Fitting a nanobody to the helical face of a PABC domain

The chemical problem at this site was one of mixed character. Its helices displayed valines, alanines and a methionine among acidic and basic side chains, so a binder had to cover a greasy surface while accommodating the charges around it. The target was a PABC domain-containing protein from Bilateria, and the binder was a nanobody, numbered here sequentially along its chain. Every structure and binding effect that follows came from computation, not from measurement.

The target sequence was: MLAAAPPQEQKQMLGERLFPLIQTMHSNLAGKITGMLLEIDNSELLHMLESPESLRSKVDEAVVVLRAHHAKKEAAQKVGAVATATS

The starting nanobody was: QVQLVESGGRLVQTGGSLRLSCAASGDIPSIDLMGWFRQAPGKEREFVAAIEWDGDRTYYADSVAGRFTISRDNAKNTVALQMNSLKPEDTAIYYCAAYEILGEFNPTRYWGQGTQVTVSS

Computed backbone of the complex, before any changes:
Amino acid sequence: MLAAAPPQEQKQMLGERLFPLIQTMHSNLAGKITGMLLEIDNSELLHMLESPESLRSKVDEAVVVLRAHHAKKEAAQKVGAVATATS
Amino acid sequence: QVQLVESGGRLVQTGGSLRLSCAASGDIPSIDLMGWFRQAPGKEREFVAAIEWDGDRTYYADSVAGRFTISRDNAKNTVALQMNSLKPEDTAIYYCAAYEILGEFNPTRYWGQGTQVTVSS
């Protein structure tokens, strides 16, 4: 029973169920998106497993945050690598 | 520490257009991303659109892609949502959101109070 498992096992069980659903939406990012979504309370995660609309909205938001974070990180690395000369 | 104030919501006819605006104040340099969500009666709040604050990349939910356009004006600390070809299913309270993204997980998210958009048939 999910509720009887330690919290870490609960997250792993939910992640194993979420990952294939998320993979149908974003094949290359599914692992990262799943990890981001596992920060959500387990009761809400169970709802997302049963509601495609709820899952899609959370996945859309997660993708946006992930891509914005990656862009911010790349911008910081380019500033540090000042190989592009200023005119 | 970021405050958001939406404006522009009103009643419009099906097929009409509407422009929403959101003004940000407070800790503006901390904002990495701004966007819009909406909540229709009896439904959960859902993602609509987002724009990177210091870049030009935009994102749209499939249900609004091609009809809605998000834009920003950093001089005025505003983000706007141009909504065209409006349908009754676009009826919702629209919420502005801002994100402080310090890592991949658990970004700090700020919400506005919402603005009502009603699309009549």

In the starting model, the nanobody's Leu33, Phe47 and Tyr59 gathered around target Val64, while Tyr99, Ile101 and Pro107 of its CDR3 loop covered target Val65. Salt bridges joined binder Asp32 to target Lys72, binder Glu104 to target Lys32, and binder Arg109 to target Glu61. A script chose the substitutions, always in the nanobody, and each mutant was compared with the template, meaning the best design up to that point.

With glycine in place of Asp32 in CDR1 and aspartate in place of Tyr99 in CDR3, predicted engagement fell far below the template's. No reliable pose emerged. Asp32 had paired with target Lys72, and Tyr99 had hydrogen-bonded to target Glu61 while resting against it and Val65. An aspartate beside that glutamate might be repelled, but either substitution could have done the damage.

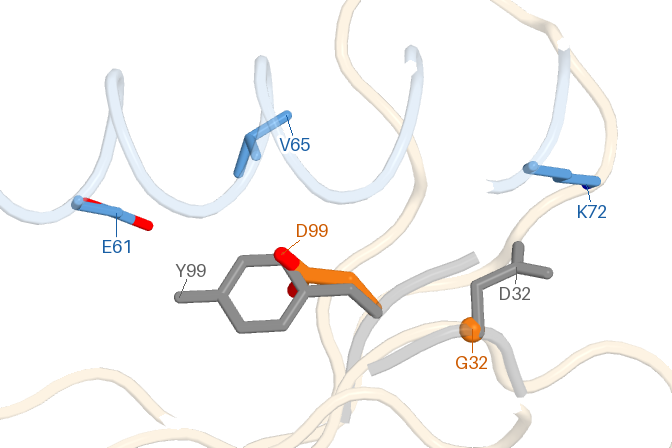
Gly32 and Asp99 are laid onto the earlier pose near target Glu61, Val65 and Lys72, with old side chains gray, new ones orange and target residues blue. In every panel, a dashed line is a polar contact in that particular model; the text goes by what most predictions agree on, which may be fewer bonds.

The effect of proline in place of Gly103, in CDR3, on modelled binding was detrimental. Glycine had only grazed target His69, and proline gained a backbone hydrogen bond to it. However, neighboring Glu104 lost its salt bridge to target Lys32 and its packing against Leu66 and His69. The rigid ring probably reshaped the loop.

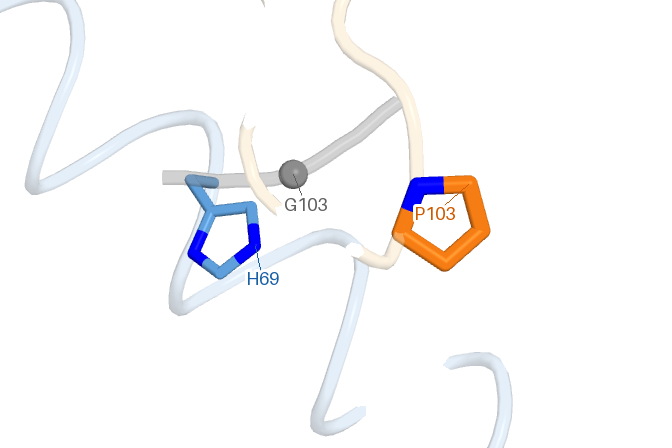
Proline in place of Gly103 is shown beside target His69, with the old binder laid onto the new pose.

Leucine in place of Tyr99, with tyrosine in place of Phe105, gave a predicted loss of affinity. Leucine could not hydrogen-bond to target Glu61 and scarcely reached Val65. Further along CDR3, Tyr105 kept target Met36 but traded Gly35 for Leu66. The binder's Glu44 also lost its hydrogen bond to target His47 and approached the target's own Glu44, a like charge.

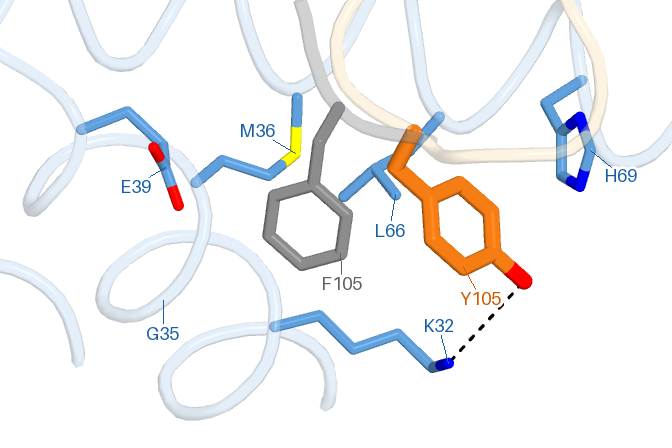
Tyrosine in place of Phe105 is shown with target Lys32, Gly35, Met36, Glu39, Leu66 and His69.

For tyrosine in place of Phe105 together with histidine in place of Asn106, computed engagement was comparable to the template's. Tyr105 lay against target Gly35 and Met36, as phenylalanine had, and His106 touched target Glu39 without asparagine's hydrogen bond. Tyrosine thus seemed tolerable here, which cast suspicion on Leu99 in the previous mutant. The template stayed unchanged.

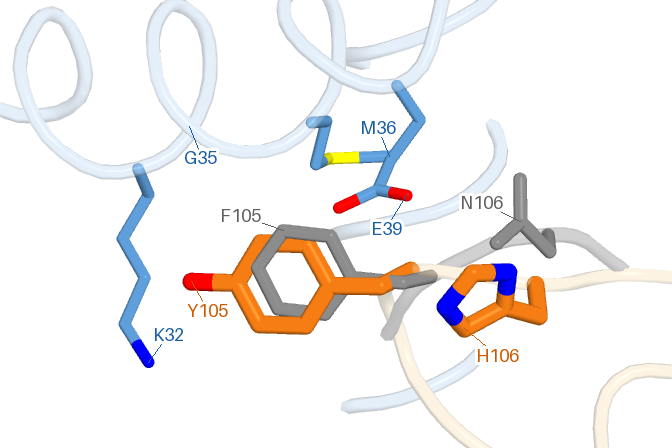
Tyr105 and His106 are shown with target Lys32, Gly35, Met36 and Glu39.

Isoleucine in place of Leu102 and leucine in place of Arg109, both in CDR3, had a severely detrimental effect on predicted binding. The mutant could not be placed with confidence. Leu102 had merely brushed target His69 and Lys72, whereas Arg109 had formed a salt bridge with target Glu61. Losing that charge pair was the likelier cause, though it was not tested alone.

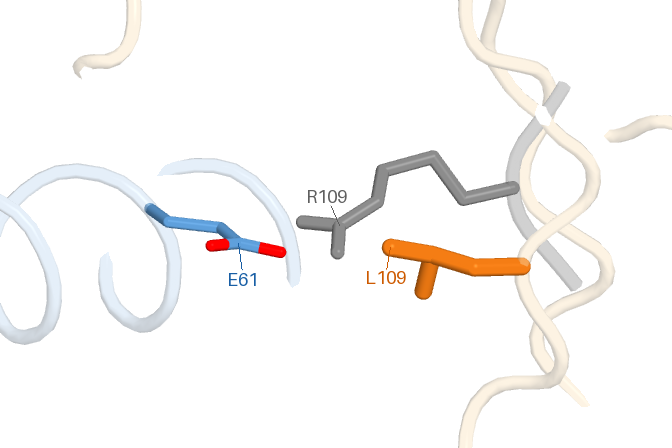
Leucine in place of Arg109 is shown near target Glu61.

The mutant with proline in place of Leu102 and arginine in place of Thr108 showed a loss of computed affinity. Neither new residue held a steady contact with the target. Yet binder Glu104 parted from target Lys32 and Leu66, and Phe105 moved from target Gly35 toward Leu66. As with the earlier proline, a change in loop shape was a plausible explanation.

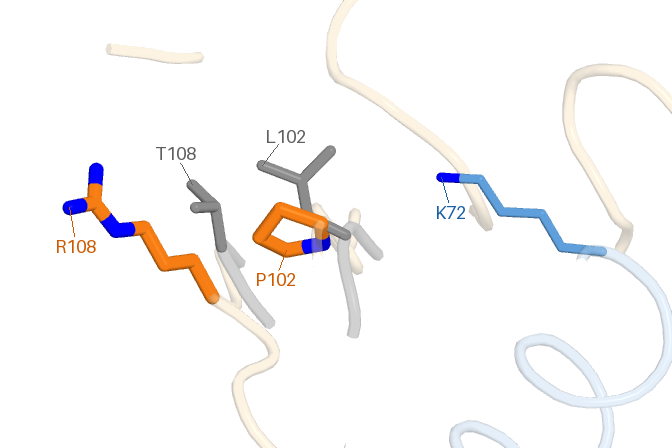
Pro102 and Arg108 are shown with target Lys72.

With isoleucine in place of Asp32 and threonine in place of Arg109, modelled engagement was greatly reduced. No convincing complex was found. The salt bridges to target Lys72 and Glu61 had both been removed, since neither new side chain carried a charge. Their separate contributions could not be told apart.

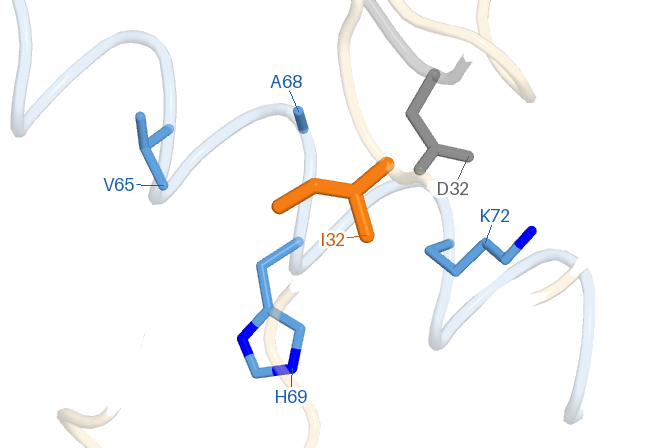
Isoleucine in place of Asp32 is shown with target Val65, Ala68, His69 and Lys72.

The effect of leucine in place of Ala50, in CDR2, on predicted binding was unfavorable. Leucine packed against target Val64, which alanine had hardly reached, and binder Leu33 picked up target Val65 and Ala68. But framework Phe47 lost its own hold on Val64. Leucine may have been bulky enough to crowd out a useful neighbor.

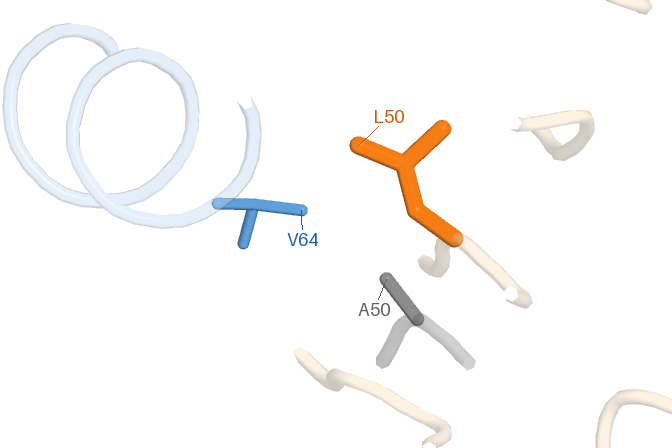
Leucine in place of Ala50 is shown beside target Val64.

Serine in place of Gly103 brought a predicted gain in affinity. Like glycine, serine only skimmed target His69, but binder Glu104 now formed a hydrogen bond to that histidine. Serine restricts a backbone less than proline does, and it may have steadied the loop without distorting it. This mutant became the template.

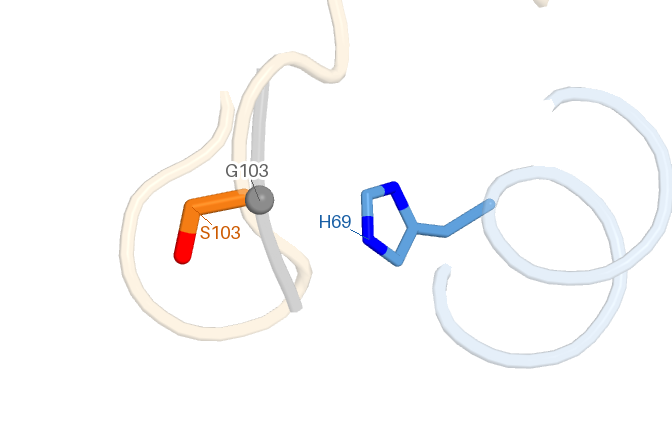
Serine in place of Gly103 is shown beside target His69.

With methionine in place of Leu33 in CDR1 and threonine in place of Ala50, computed engagement improved on the new template. There, Leu33 had touched target Val64 and Ala68, whereas Met33 covered Val64 and Val65. Thr50 sat against Val64, as alanine by then did, and Phe47 stayed on that valine while adding target Ser57 and Glu61. Binder Glu52 took up target Ala68, although Phe105 left Gly35. A flexible methionine and a compact threonine perhaps shared the space well, but neither could be credited alone. Both were carried forward with Ser103.

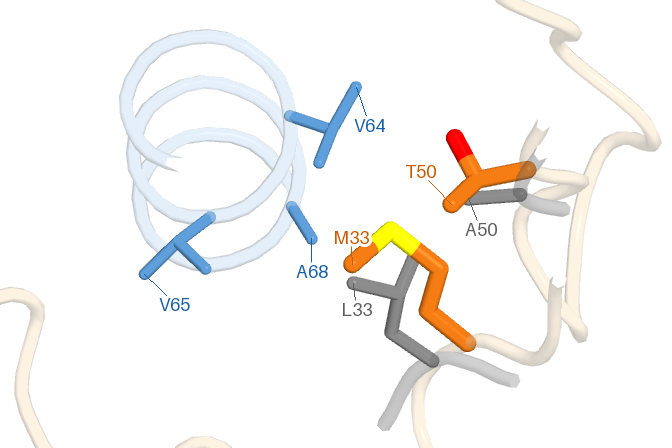
Met33 and Thr50 are shown with target Val64, Val65 and Ala68.

Asparagine in place of Tyr59 in CDR2, with lysine in place of Tyr99, was highly detrimental to modelled binding. The pose became uncertain. In the template, Tyr59 had hydrogen-bonded to target Asp60 and lain across Asp60, Val63, Val64 and Arg67, while Tyr99 had served Glu61 and Val65. Lysine might have paired with Glu61, but neither replacement offered a ring to cover the valines.

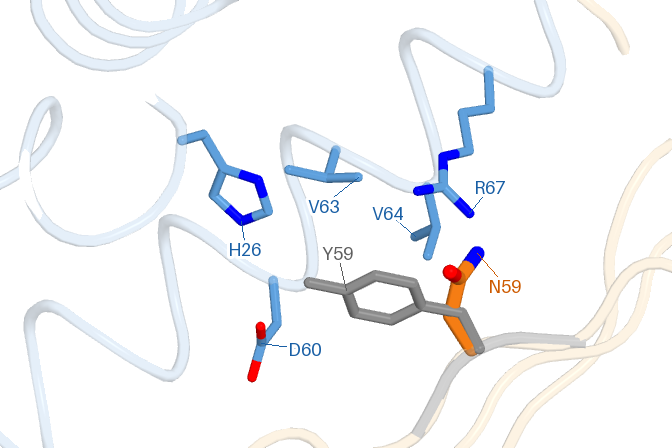
Asparagine in place of Tyr59 is laid onto the earlier pose with target His26, Asp60, Val63, Val64 and Arg67.

Glutamine in place of Glu104 and glutamate in place of Phe105 produced a large predicted loss of affinity. Again no dependable pose was obtained. Glu104 had paired with target Lys32 and touched His69, and Phe105 had rested on target Met36. Shifting the negative charge along the loop probably sacrificed both the ion pair and the hydrophobic contact.

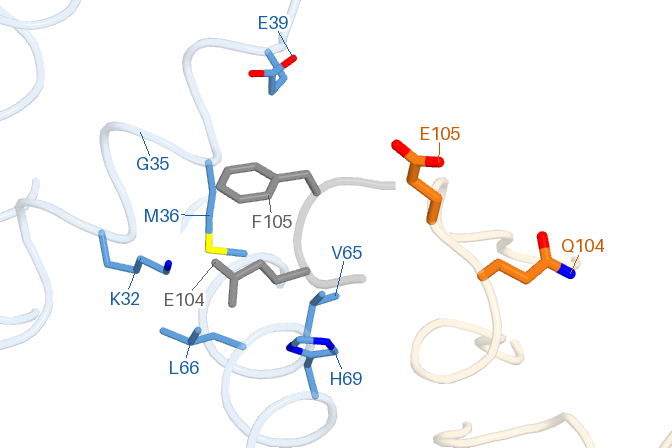
Gln104 and Glu105 are laid onto the earlier pose with target Lys32, Gly35, Met36, Glu39, Val65, Leu66 and His69.

For serine in place of Arg57, in CDR2, predicted engagement was lower than the template's. Despite their like charges, the binder's arginine had packed against target Arg67 and hydrogen-bonded to its backbone. Serine removed the repulsion but was apparently too short to do either job, and binder Tyr59 also lost contact with Arg67.

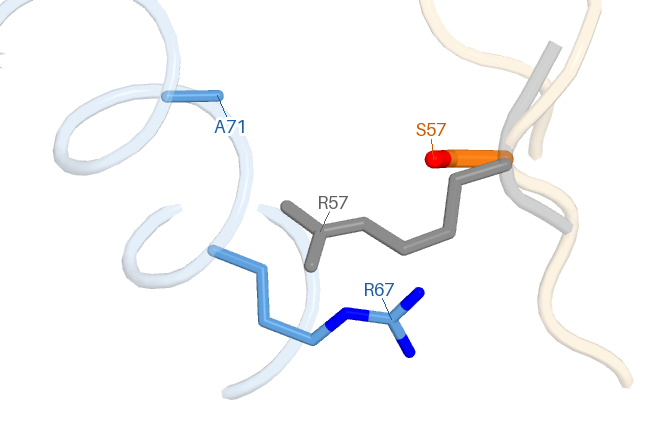
Serine in place of Arg57 is shown with target Arg67 and Ala71.

The effect of lysine in place of Arg57 on computed binding was detrimental. Lysine kept a positive charge near target Arg67 but made neither the packing contact nor the backbone hydrogen bond. This suggested that arginine's value lay in its flat guanidinium group, which can both stack and donate hydrogen bonds.

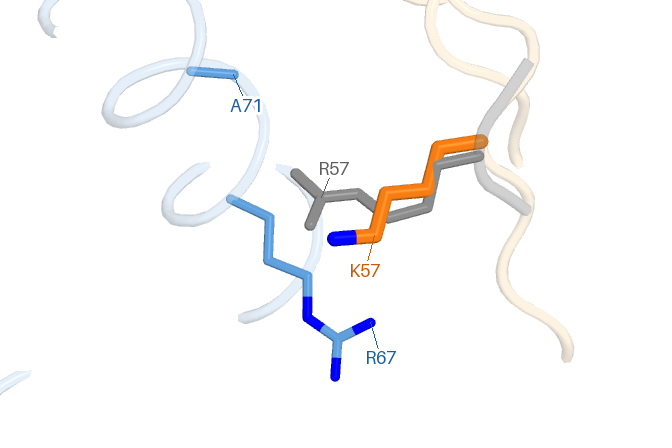
Lysine in place of Arg57 is shown with target Arg67 and Ala71.

Leucine in place of Ile101, in CDR3, left predicted affinity about level. It preserved the packing against target Val65 and His69 and the backbone hydrogen bond to Lys72. Both it and binder Met33 also reached target Ala68, without evident benefit. Either isomer seemed to fit, and the template kept isoleucine.

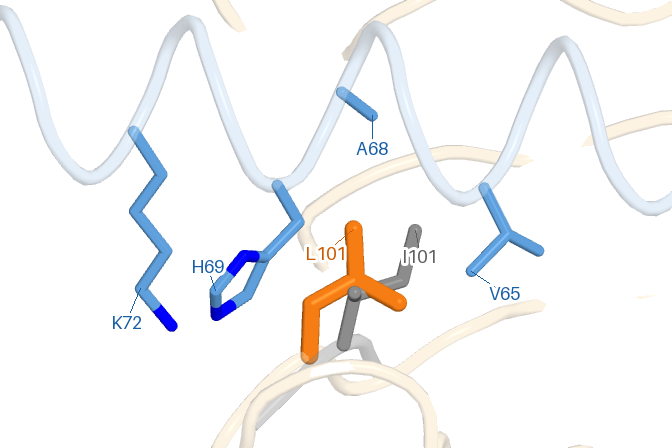
Leucine in place of Ile101 is shown with target Val65, Ala68, His69 and Lys72.

With valine in place of Thr58 in CDR2 and leucine in place of Tyr99, modelled engagement dropped sharply. The complex could not be modelled with any assurance. Thr58 had been only marginally in touch with target Arg67, so the loss of tyrosine's hydrogen bond to target Glu61 and its cover over Val65 looked more important. Every mutant lacking Tyr99 had fared badly, although each carried another substitution.

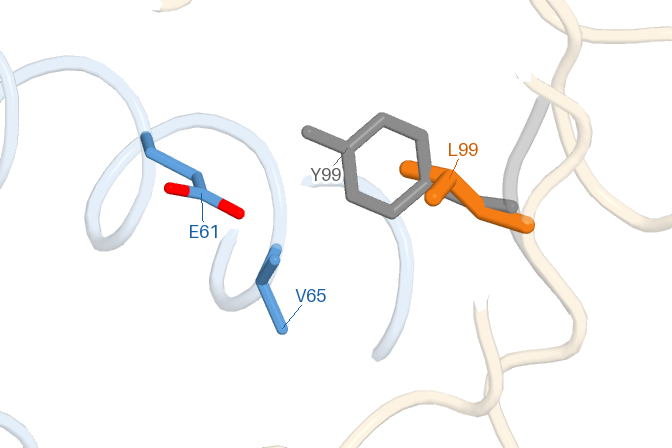
Leucine in place of Tyr99 is shown with target Glu61 and Val65.

The effect of glutamine in place of Tyr59 on predicted binding was strongly unfavorable. Glutamine still touched target Val64 and formed a hydrogen bond to Arg67, but it gave up the bond to Asp60 and the packing on Asp60, Val63 and Arg67. Binder Arg57 also lost its bond to the target backbone. This single substitution showed the tyrosine's importance, probably as a broad ring with a well-placed hydroxyl.

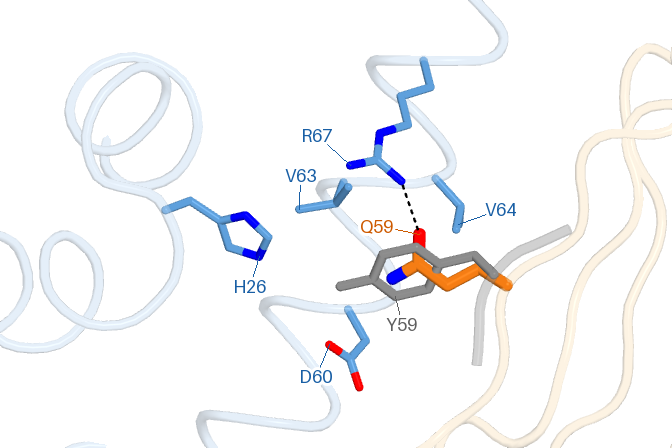
Glutamine in place of Tyr59 is shown with target His26, Asp60, Val63, Val64 and Arg67.

Glutamine in place of Glu52, in CDR2, gave roughly equal computed affinity and was not kept. Both side chains packed against target Ala68, so the charge seemed dispensable. Binder Arg57 lost its hydrogen bond to the backbone of target Arg67 at no clear cost, suggesting that this bond alone did not explain the preference for arginine.

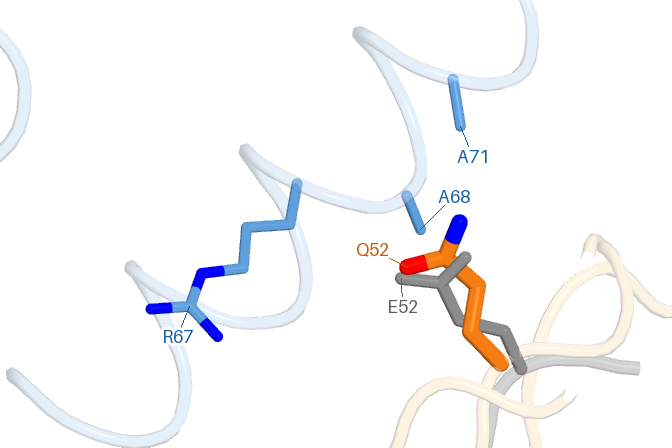
Glutamine in place of Glu52 is shown with target Arg67, Ala68 and Ala71.

With phenylalanine in place of Arg57, predicted engagement was far weaker than the template's. The ring packed on target Arg67 without a hydrogen bond and may have displaced binder Tyr59, which lost that contact. Binder Glu52 left target Ala68 for a salt bridge with Arg67, and Phe105 gained target Glu39. These exchanges did not fully explain so large a decline.

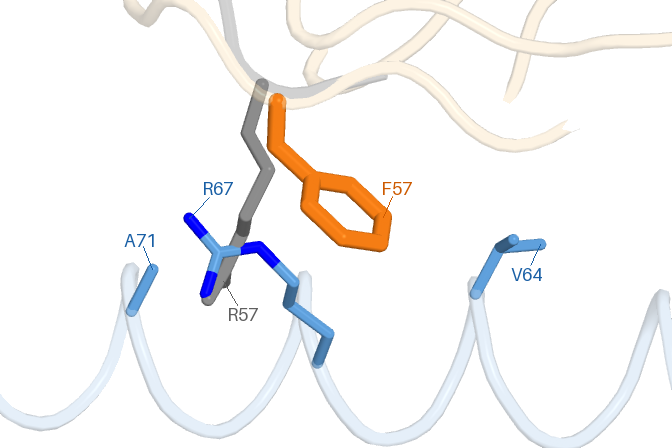
Phenylalanine in place of Arg57 is shown with target Val64, Arg67 and Ala71.

The best design overall therefore carried methionine in place of Leu33, threonine in place of Ala50 and serine in place of Gly103. It was predicted to bind far better than the starting nanobody, with a confidently modelled interface.

Its sequence was: QVQLVESGGRLVQTGGSLRLSCAASGDIPSIDMMGWFRQAPGKEREFVATIEWDGDRTYYADSVAGRFTISRDNAKNTVALQMNSLKPEDTAIYYCAAYEILSEFNPTRYWGQGTQVTVSS

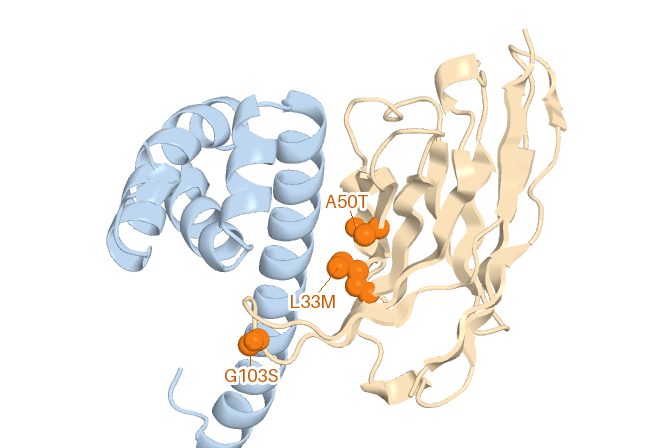
The whole final complex is shown with the target pale blue, the binder pale orange and the side chains that differ from the start as orange spheres.

What the predictions favored was close cover of target Val64 and Val65, bordered by matched polar groups. On the binder, that meant Met33 with a compact Thr50, leaving room for Phe47, and isoleucine or leucine at position 101. Tyr59 and, less directly demonstrated, Tyr99 each supplied a ring for the valines and a hydrogen bond to a target acid, Asp60 and Glu61 respectively. Arginine suited position 57 better than any alternative tried, an aromatic ring at 105 suited target Met36, and serine suited position 103.

The predictions also favored keeping binder Asp32, Glu104 and Arg109 opposite target Lys72, Lys32 and Glu61, although those positions were only changed in combination with others. They argued against replacing the interface tyrosines with nonaromatic residues, putting a bulky leucine at position 50, or introducing proline at 102 or 103, and against trusting any new contact that came at a neighbor's expense.